The binder covers a largely helical surface of AF_1724, an uncharacterized protein from Archaeoglobus fulgidus, where nonpolar side chains lie among charged ones. It is a 119-residue nanobody, and residues are numbered sequentially along each chain, not by an antibody scheme. All structures and outcomes here are computed predictions and may not reflect real binding.

Target sequence: MEEKFRNCILGLAVGDALGMPVEGLSIENIRQLYGEVRDFLPSPYGDLNAGEWTDDTEQMVVLAESILETVYFDPENFAERLKRWFLETNSRRIGPSSTKAISNLMRGVHWTRAGVFSDTCGAAMRVAPIGLVYHFSLNLVERYAEISARVTHTGTAAIGGAVAVAVAIACNVLDFSDEEMLEEVLRRVEAYDNLLAEKIRYANEISDRDVEYAVEKLGNSISSLDVVPMAFYSYFAGKDFEESLIKAVNAGGDADSIAAICGAIKGAKGFAIPERWLEGLKDREFLEELATKLYELHMRIVKLT

Starting binder: QVQLQESGGGLVQAGGSLRLSCAASGYIDNSIAMGWYRQAPGKEREFVAGITSGGDTWYADSVKGRFTISRDNAKNTVYLQMNSLKPEDTAVYYCAAMYTEGRTHTEYWGQGTQVTVSS

The predicted pose of the binder on its target:
Amino acid sequence: MEEKFRNCILGLAVGDALGMPVEGLSIENIRQLYGEVRDFLPSPYGDLNAGEWTDDTEQMVVLAESILETVYFDPENFAERLKRWFLETNSRRIGPSSTKAISNLMRGVHWTRAGVFSDTCGAAMRVAPIGLVYHFSLNLVERYAEISARVTHTGTAAIGGAVAVAVAIACNVLDFSDEEMLEEVLRRVEAYDNLLAEKIRYANEISDRDVEYAVEKLGNSISSLDVVPMAFYSYFAGKDFEESLIKAVNAGGDADSIAAICGAIKGAKGFAIPERWLEGLKDREFLEELATKLYELHMRIVKLT
Amino acid sequence: QVQLQESGGGLVQAGGSLRLSCAASGYIDNSIAMGWYRQAPGKEREFVAGITSGGDTWYADSVKGRFTISRDNAKNTVYLQMNSLKPEDTAVYYCAAMYTEGRTHTEYWGQGTQVTVSS
């Protein structure tokens, strides 16, 4: 169990760092510039070194630290920590919907009203700690994932995307088969957004097709309607962690979010992360300690209940 | 369209105090936040203190209880009162103003002021 927590957190950060250099590029651009991305690269803009991650991993850490402090998910605490993070971070790769929602919070808007009507994937990309800590109750995982999304996003696909990712992680920690996990995800997601549920189902159906076909059918924009199904496609299409992440990164578009989500779900299943990626990852020891703290929190919660 | 100028830096002995000022050429009451940041040689810029338009203040853990941020909208000025200074506080200190219009984030930065704390 503790290894699954570690590989989920590290897998998310690895995916973020792998996708970071090719964010916004098409599959064709990636082929022309790099052939196939298989390892960490520096940013072409000079803002990040190879193995450094972005707001995806940073916001996941914010959520993790919030629940480590409060034990249960407290949206007011999370909102306060997002404001602090926004001031402290050196990253300016923050999504436009998160930027607007956090600015609302900074102006004094209560977290119940600060969220923006948007389907961008910012809520799904950070939700992993909820799926890890509360995996003993899929209903609680769903509820906390929904509320965590609403702090910044009120679009039905954004909320459904956060639910999908958190539930998939929880199911994988519980050793569900891929079929059992997908069934549980779809059953819950369809209550939020039917199109998202259909695209996640289709991601599984086309898992034997190549990445170019998957991007054509599912999309690779910053929308949860694209990112979340592409992350599930990459999860199903790869035989191991490495193959899934290479597929996710080379999808292009919002590649860091696609790969971060794929890495979290694949890591939660217990797939081993290639050591070369762990050796190159910024702040590996911090992320390992974070995962250990989340596991210990989970163990404390289940002893009390 | 906003220009920021820091002042009040200098050389001070450990345990001493300095007050930094950041004068703005535009109205700072439209910003979502104002902040102080610092950068020591060979290190990344780090957050020191911030004040939001909603009235919240935050401090880096390394400066909590020693530094105080404040804002005077009438003078278009943000201050950083630095007490109990340590050699580790030696850095160039930058003022920033942060604006969000719609979903677009814009930051304006000052040129920086040197603070040197001798032991």

At the start, the binder's CDR2 loop lays Trp58 against target Lys83, Arg84 and Leu87, pairs Asp56 with target Lys83, and hydrogen-bonds to the backbone of target Met106. CDR1 meets target Ser103, Met106 and Arg107, while CDR3 reaches target Phe86, Pro96 and Ser103. Framework residues add contacts around target Arg84 and Leu87. Each round is compared with the baseline, the best design up to that point.

Round 1 tests p.Asn30Glu in CDR1. Carrying it, the binder is expected to attach less firmly, though with some doubt. Asn30 only grazes target Arg107, and glutamate finds no steady partner. Elsewhere, binder Asp61 loses its salt bridge to target Arg84, and CDR3 loses packing against target Pro96 and Ser103. These indirect changes may account for the result, and the starting design remains the baseline.

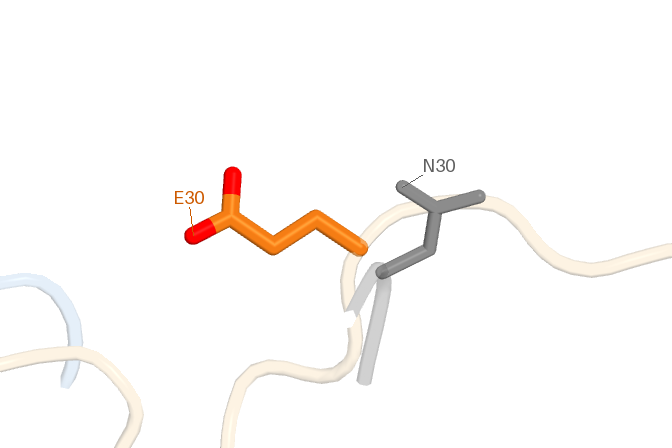
Close-up of p.Asn30Glu, with the old side chain gray and the new one orange; target residues, blue in these views, are too distant to appear here. Throughout, dashed lines are the polar contacts of just the one model drawn; the description keeps to bonds found in a majority of the models.

Round 2 places p.Asn30Asp in the binder, and the prediction is a better binder than the baseline. Aspartate, like asparagine, makes only glancing contact with target Arg107. A negative charge near that arginine could help, but glutamate carries the same charge without benefit, so the contacts leave the gain unexplained. The mutation is carried forward.

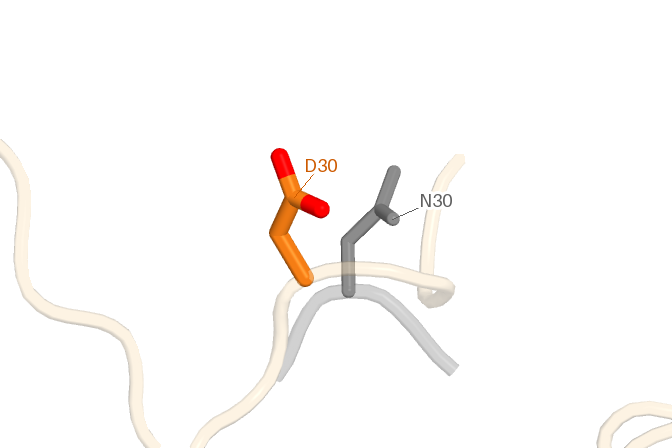
Close-up of p.Asn30Asp, with no target residue near enough to be drawn.

After p.Thr52Leu in round 3, the binder is predicted to bind about as before. In CDR2, Thr52 rests against target Met106 and hydrogen-bonds to its backbone. Leucine gives up that bond but touches both Met106 and Leu87 of the target. Binder Ser53 also gains contact with target Arg107, while binder Arg103 loses contact with target Lys100. Gains and losses appear to cancel, and Thr52 stays.

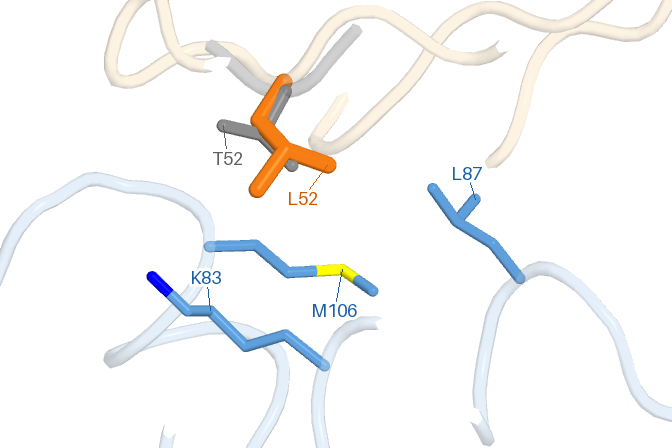
The p.Thr52Leu site with target Lys83, Leu87 and Met106.

Round 4 turns to p.Arg103Leu in CDR3. It leaves predicted binding essentially unchanged. The arginine lies against target Pro96 and Lys100, whereas leucine keeps only Pro96. Binder Thr100 picks up contact with target Lys100, which may compensate. The positive charge thus seems dispensable here, but the mutation is not kept.

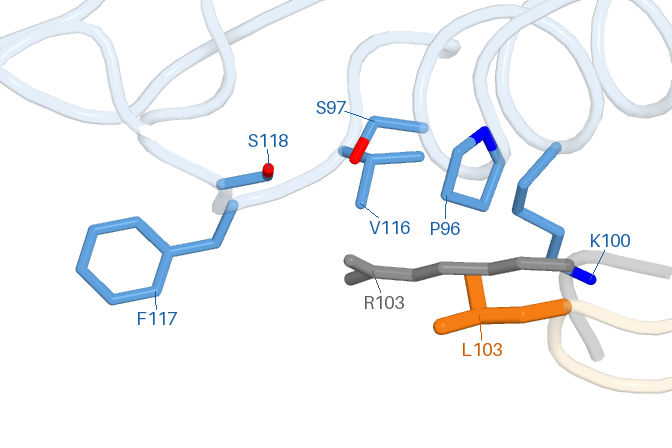
The p.Arg103Leu site with target Pro96, Ser97, Lys100 and Val116.

The p.Thr100Arg variant of round 5 is predicted to bind far less strongly. Thr100, in CDR3, sits against target Ser103; with arginine there, the binder cannot be placed reliably on the target. A long, positive side chain may be hard to accommodate near target Lys100 and Arg107, although no dependable structure confirms this. The baseline stands.

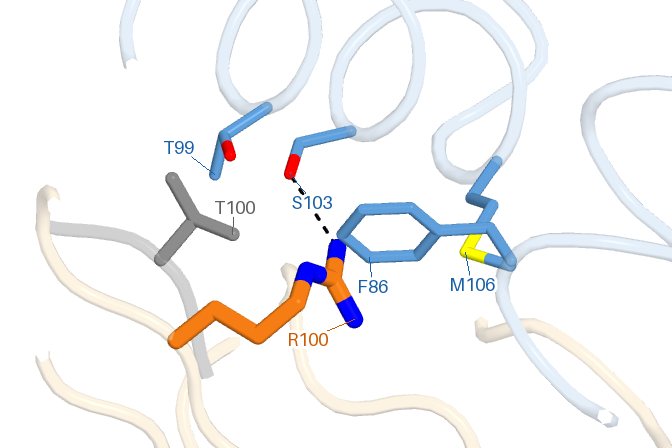
The p.Thr100Arg site with target Phe86, Thr99, Ser103 and Met106.

With p.Arg103Phe in round 6, the modelled binder holds the target more firmly. Phenylalanine preserves the arginine's contacts with target Pro96 and Lys100 and extends to target Ser97 and Val116. Since leucine brings no gain at this position, the benefit plausibly comes from a broad, flat ring covering more of the patch, and not from nonpolar character alone. Phe103 joins Asp30 in the baseline.

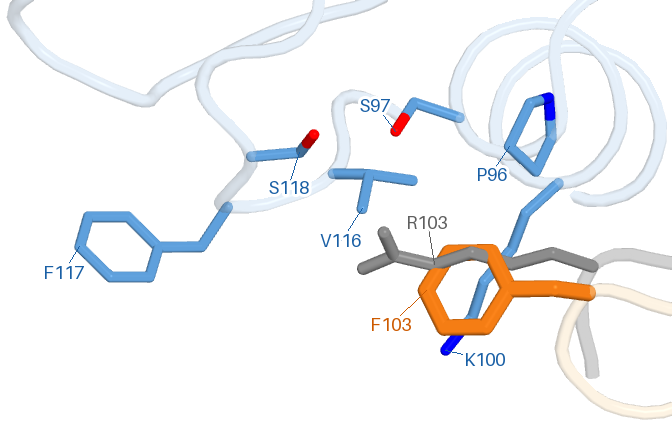
The p.Arg103Phe site with target Pro96, Ser97, Lys100 and Val116.

Carrying p.Tyr59Trp in round 7, the binder is expected to attach with about equal firmness. Tyr59 of CDR2 only brushes target Arg84, and the tryptophan variant forms a hydrogen bond to that residue. The bond comes from the binder's backbone, however, so the larger ring seems to offer the target little of its own. Tyr59 is retained.

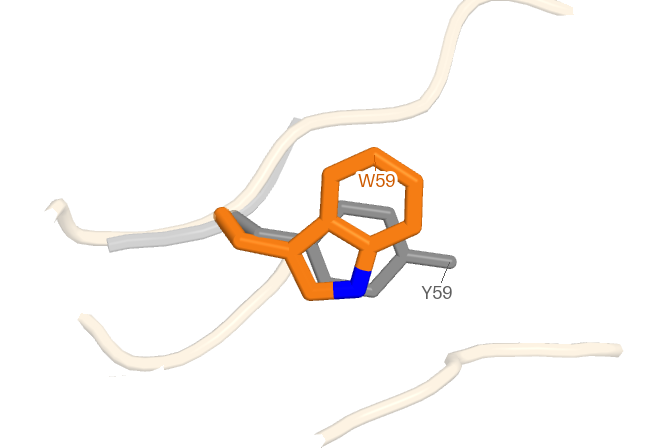
Close-up of p.Tyr59Trp, with no target residue near enough to be drawn.

Round 8 places p.Gly50Phe in the binder, and the prediction is a far poorer binder than the baseline. Gly50, in CDR2, makes marginal contact with target Leu87, which binder Phe47 and Trp58 also touch. The variant has no trustworthy binding arrangement, possibly because the ring takes up space that the target's leucine needs. The mutation is dropped.

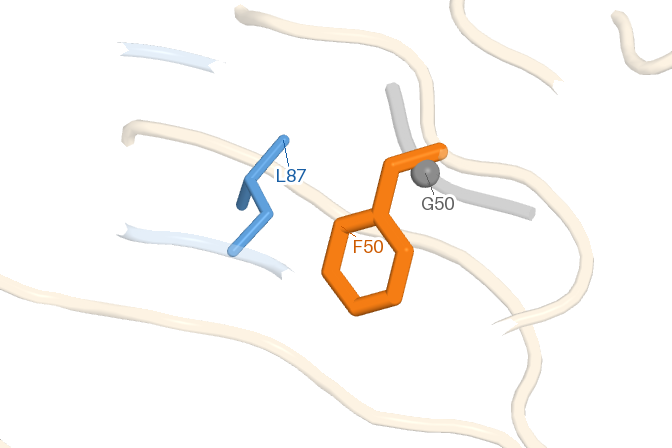
The p.Gly50Phe site with target Leu87.

After p.Gly50Thr in round 9, the binder is predicted to bind far more loosely. Glycine's light contact with target Leu87 again gives way to an uncertain complex. Threonine is polar and much smaller than phenylalanine, which suggests that even a modest branched side chain is too much here. The baseline is unchanged.

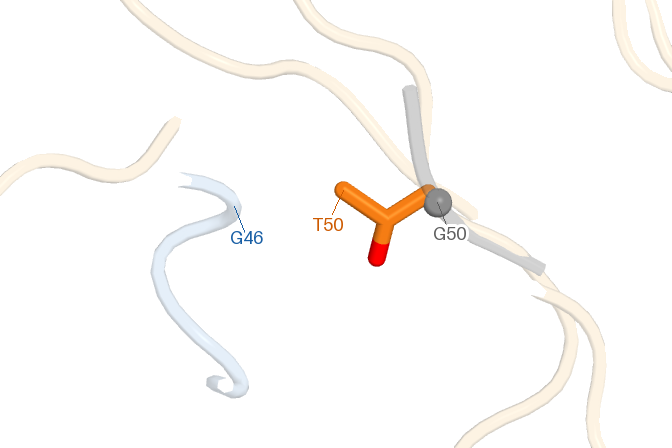
The p.Gly50Thr site with target Gly46, the previous binder superimposed on the variant.

Round 10 concerns p.Gly50Leu. It severely weakens predicted binding. Leucine could in principle make a nonpolar contact with target Leu87, which glycine scarcely reaches, but no reliable complex emerges. Aromatic, polar and aliphatic replacements all fare alike, pointing to a lack of room or to a backbone shape that needs glycine. Gly50 stays.

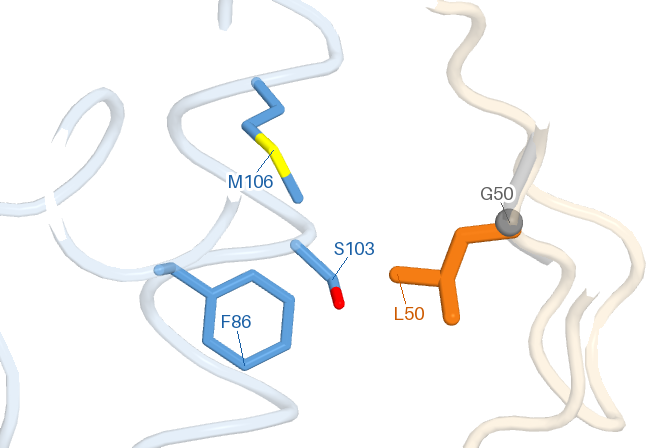
The p.Gly50Leu site with target Phe86, Ser103 and Met106, the previous binder superimposed on the variant.

The p.Trp58Tyr variant of round 11 is predicted to bind more strongly. Tyrosine keeps this CDR2 position packed against target Lys83, Arg84 and Leu87, and adds hydrogen bonds to target Glu80 and Lys83. The site appears to suit a ring that lies on the nonpolar parts of these side chains while presenting a hydroxyl to nearby charged groups. Tyr58 enters the baseline.

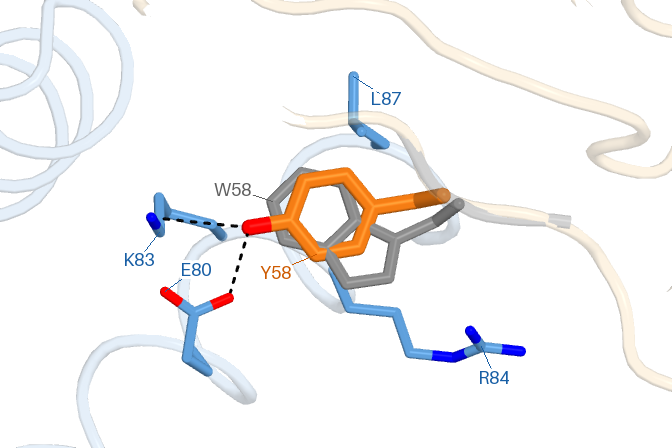
The p.Trp58Tyr site with target Glu80, Lys83, Arg84 and Leu87.

With p.His105Val in round 12, the modelled binder holds the target less firmly. His105 in CDR3 spans target Phe86 and Thr99, but the shorter valine reaches only Phe86. Binder Phe103 also loses target Ser97, and binder Thr100 bonds to target Arg107 through its side chain instead of its backbone. A new contact between binder Met98 and target Phe86 apparently cannot make up the difference, and His105 is retained.

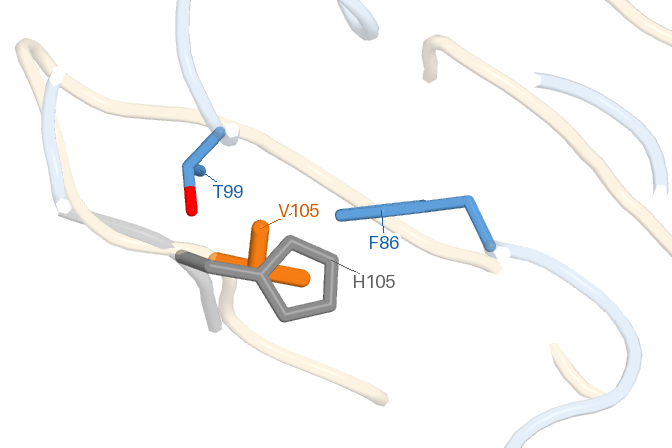
The p.His105Val site with target Phe86 and Thr99.

Carrying p.Asp56Asn in round 13, the binder is expected to attach far less firmly. Asp56 in CDR2 forms a salt bridge with target Lys83 while lying near the like charge of target Glu80. Asparagine is similar in size but neutral, and it leaves the binder's placement unresolved. The salt bridge therefore seems to matter much more than any repulsion, and Asp56 stays.

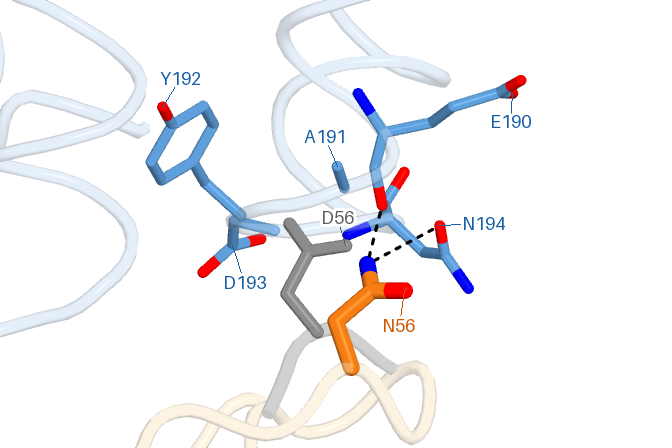
The p.Asp56Asn site with target Glu190 through Asn194, the previous binder superimposed on the variant.

Round 14 places p.Thr100Tyr in the binder, and the prediction is a poorer binder than the baseline. Tyrosine keeps threonine's contact with target Ser103 and its backbone hydrogen bond to target Arg107, and also reaches target Thr99 and Lys100. Binder Ser53 gains hydrogen bonds to target Met106, and binder Met98 meets target Phe86. However, binder Phe103 loses target Pro96, Ser97 and Lys100, suggesting that the new ring displaces a more valuable one. The mutation is not adopted.

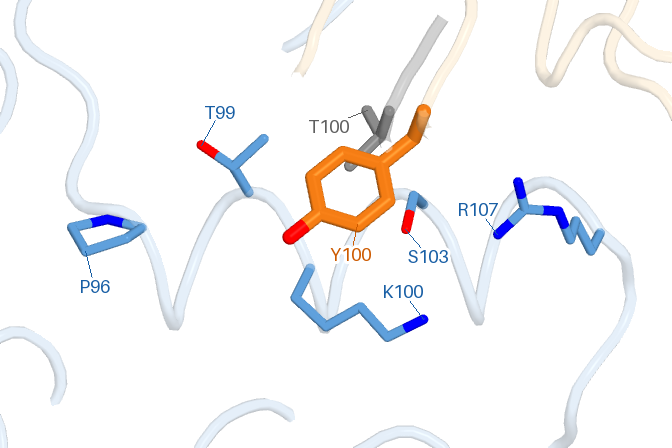
The p.Thr100Tyr site with target Pro96, Thr99, Lys100, Ser103 and Arg107.

The best design of the series carries p.Asn30Asp + p.Trp58Tyr + p.Arg103Phe. It is predicted to bind far better than the start, and its interface is modelled with confidence.

Final binder: QVQLQESGGGLVQAGGSLRLSCAASGYIDDSIAMGWYRQAPGKEREFVAGITSGGDTYYADSVKGRFTISRDNAKNTVYLQMNSLKPEDTAVYYCAAMYTEGFTHTEYWGQGTQVTVSS

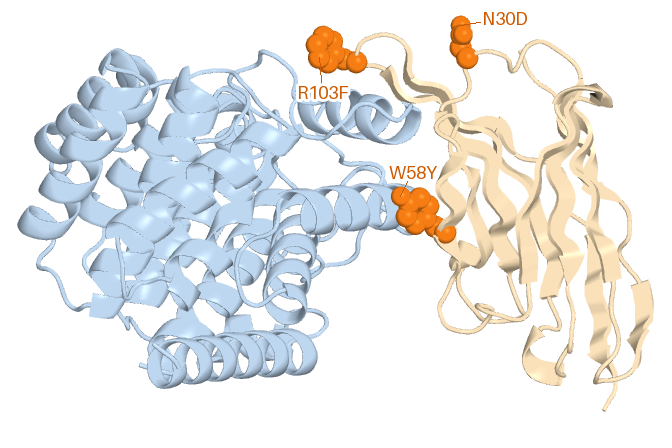
The whole final complex, with the target pale blue, the binder pale orange, and the side chains of binder Asp30, Tyr58 and Phe103 as orange spheres.

Against this target, the predictions favor a binder with aromatic rings on two patches: Tyr58, which packs and hydrogen-bonds around target Lys83, and Phe103, which covers target Pro96, Ser97, Lys100 and Val116. They also favor a negative charge at binder position 56 to pair with target Lys83, histidine at 105 to span target Phe86 and Thr99, and aspartate at 30, for reasons the contacts do not reveal. In support, binder Tyr37, Phe47 and Met98 gather around target Leu87, binder Ile32, Thr52 and Gly54 engage target Met106, and binder Asp61 and the Tyr59 backbone hold target Arg84.

In the binder, leucine at 52 and tryptophan at 59 are tolerated without predicted gain. The predictions argue against replacing Gly50, putting a bulky residue in place of Thr100, neutralizing Asp56, shortening His105 to valine and, less certainly, using glutamate at 30. Added contacts appear most useful when they leave the neighboring ones intact.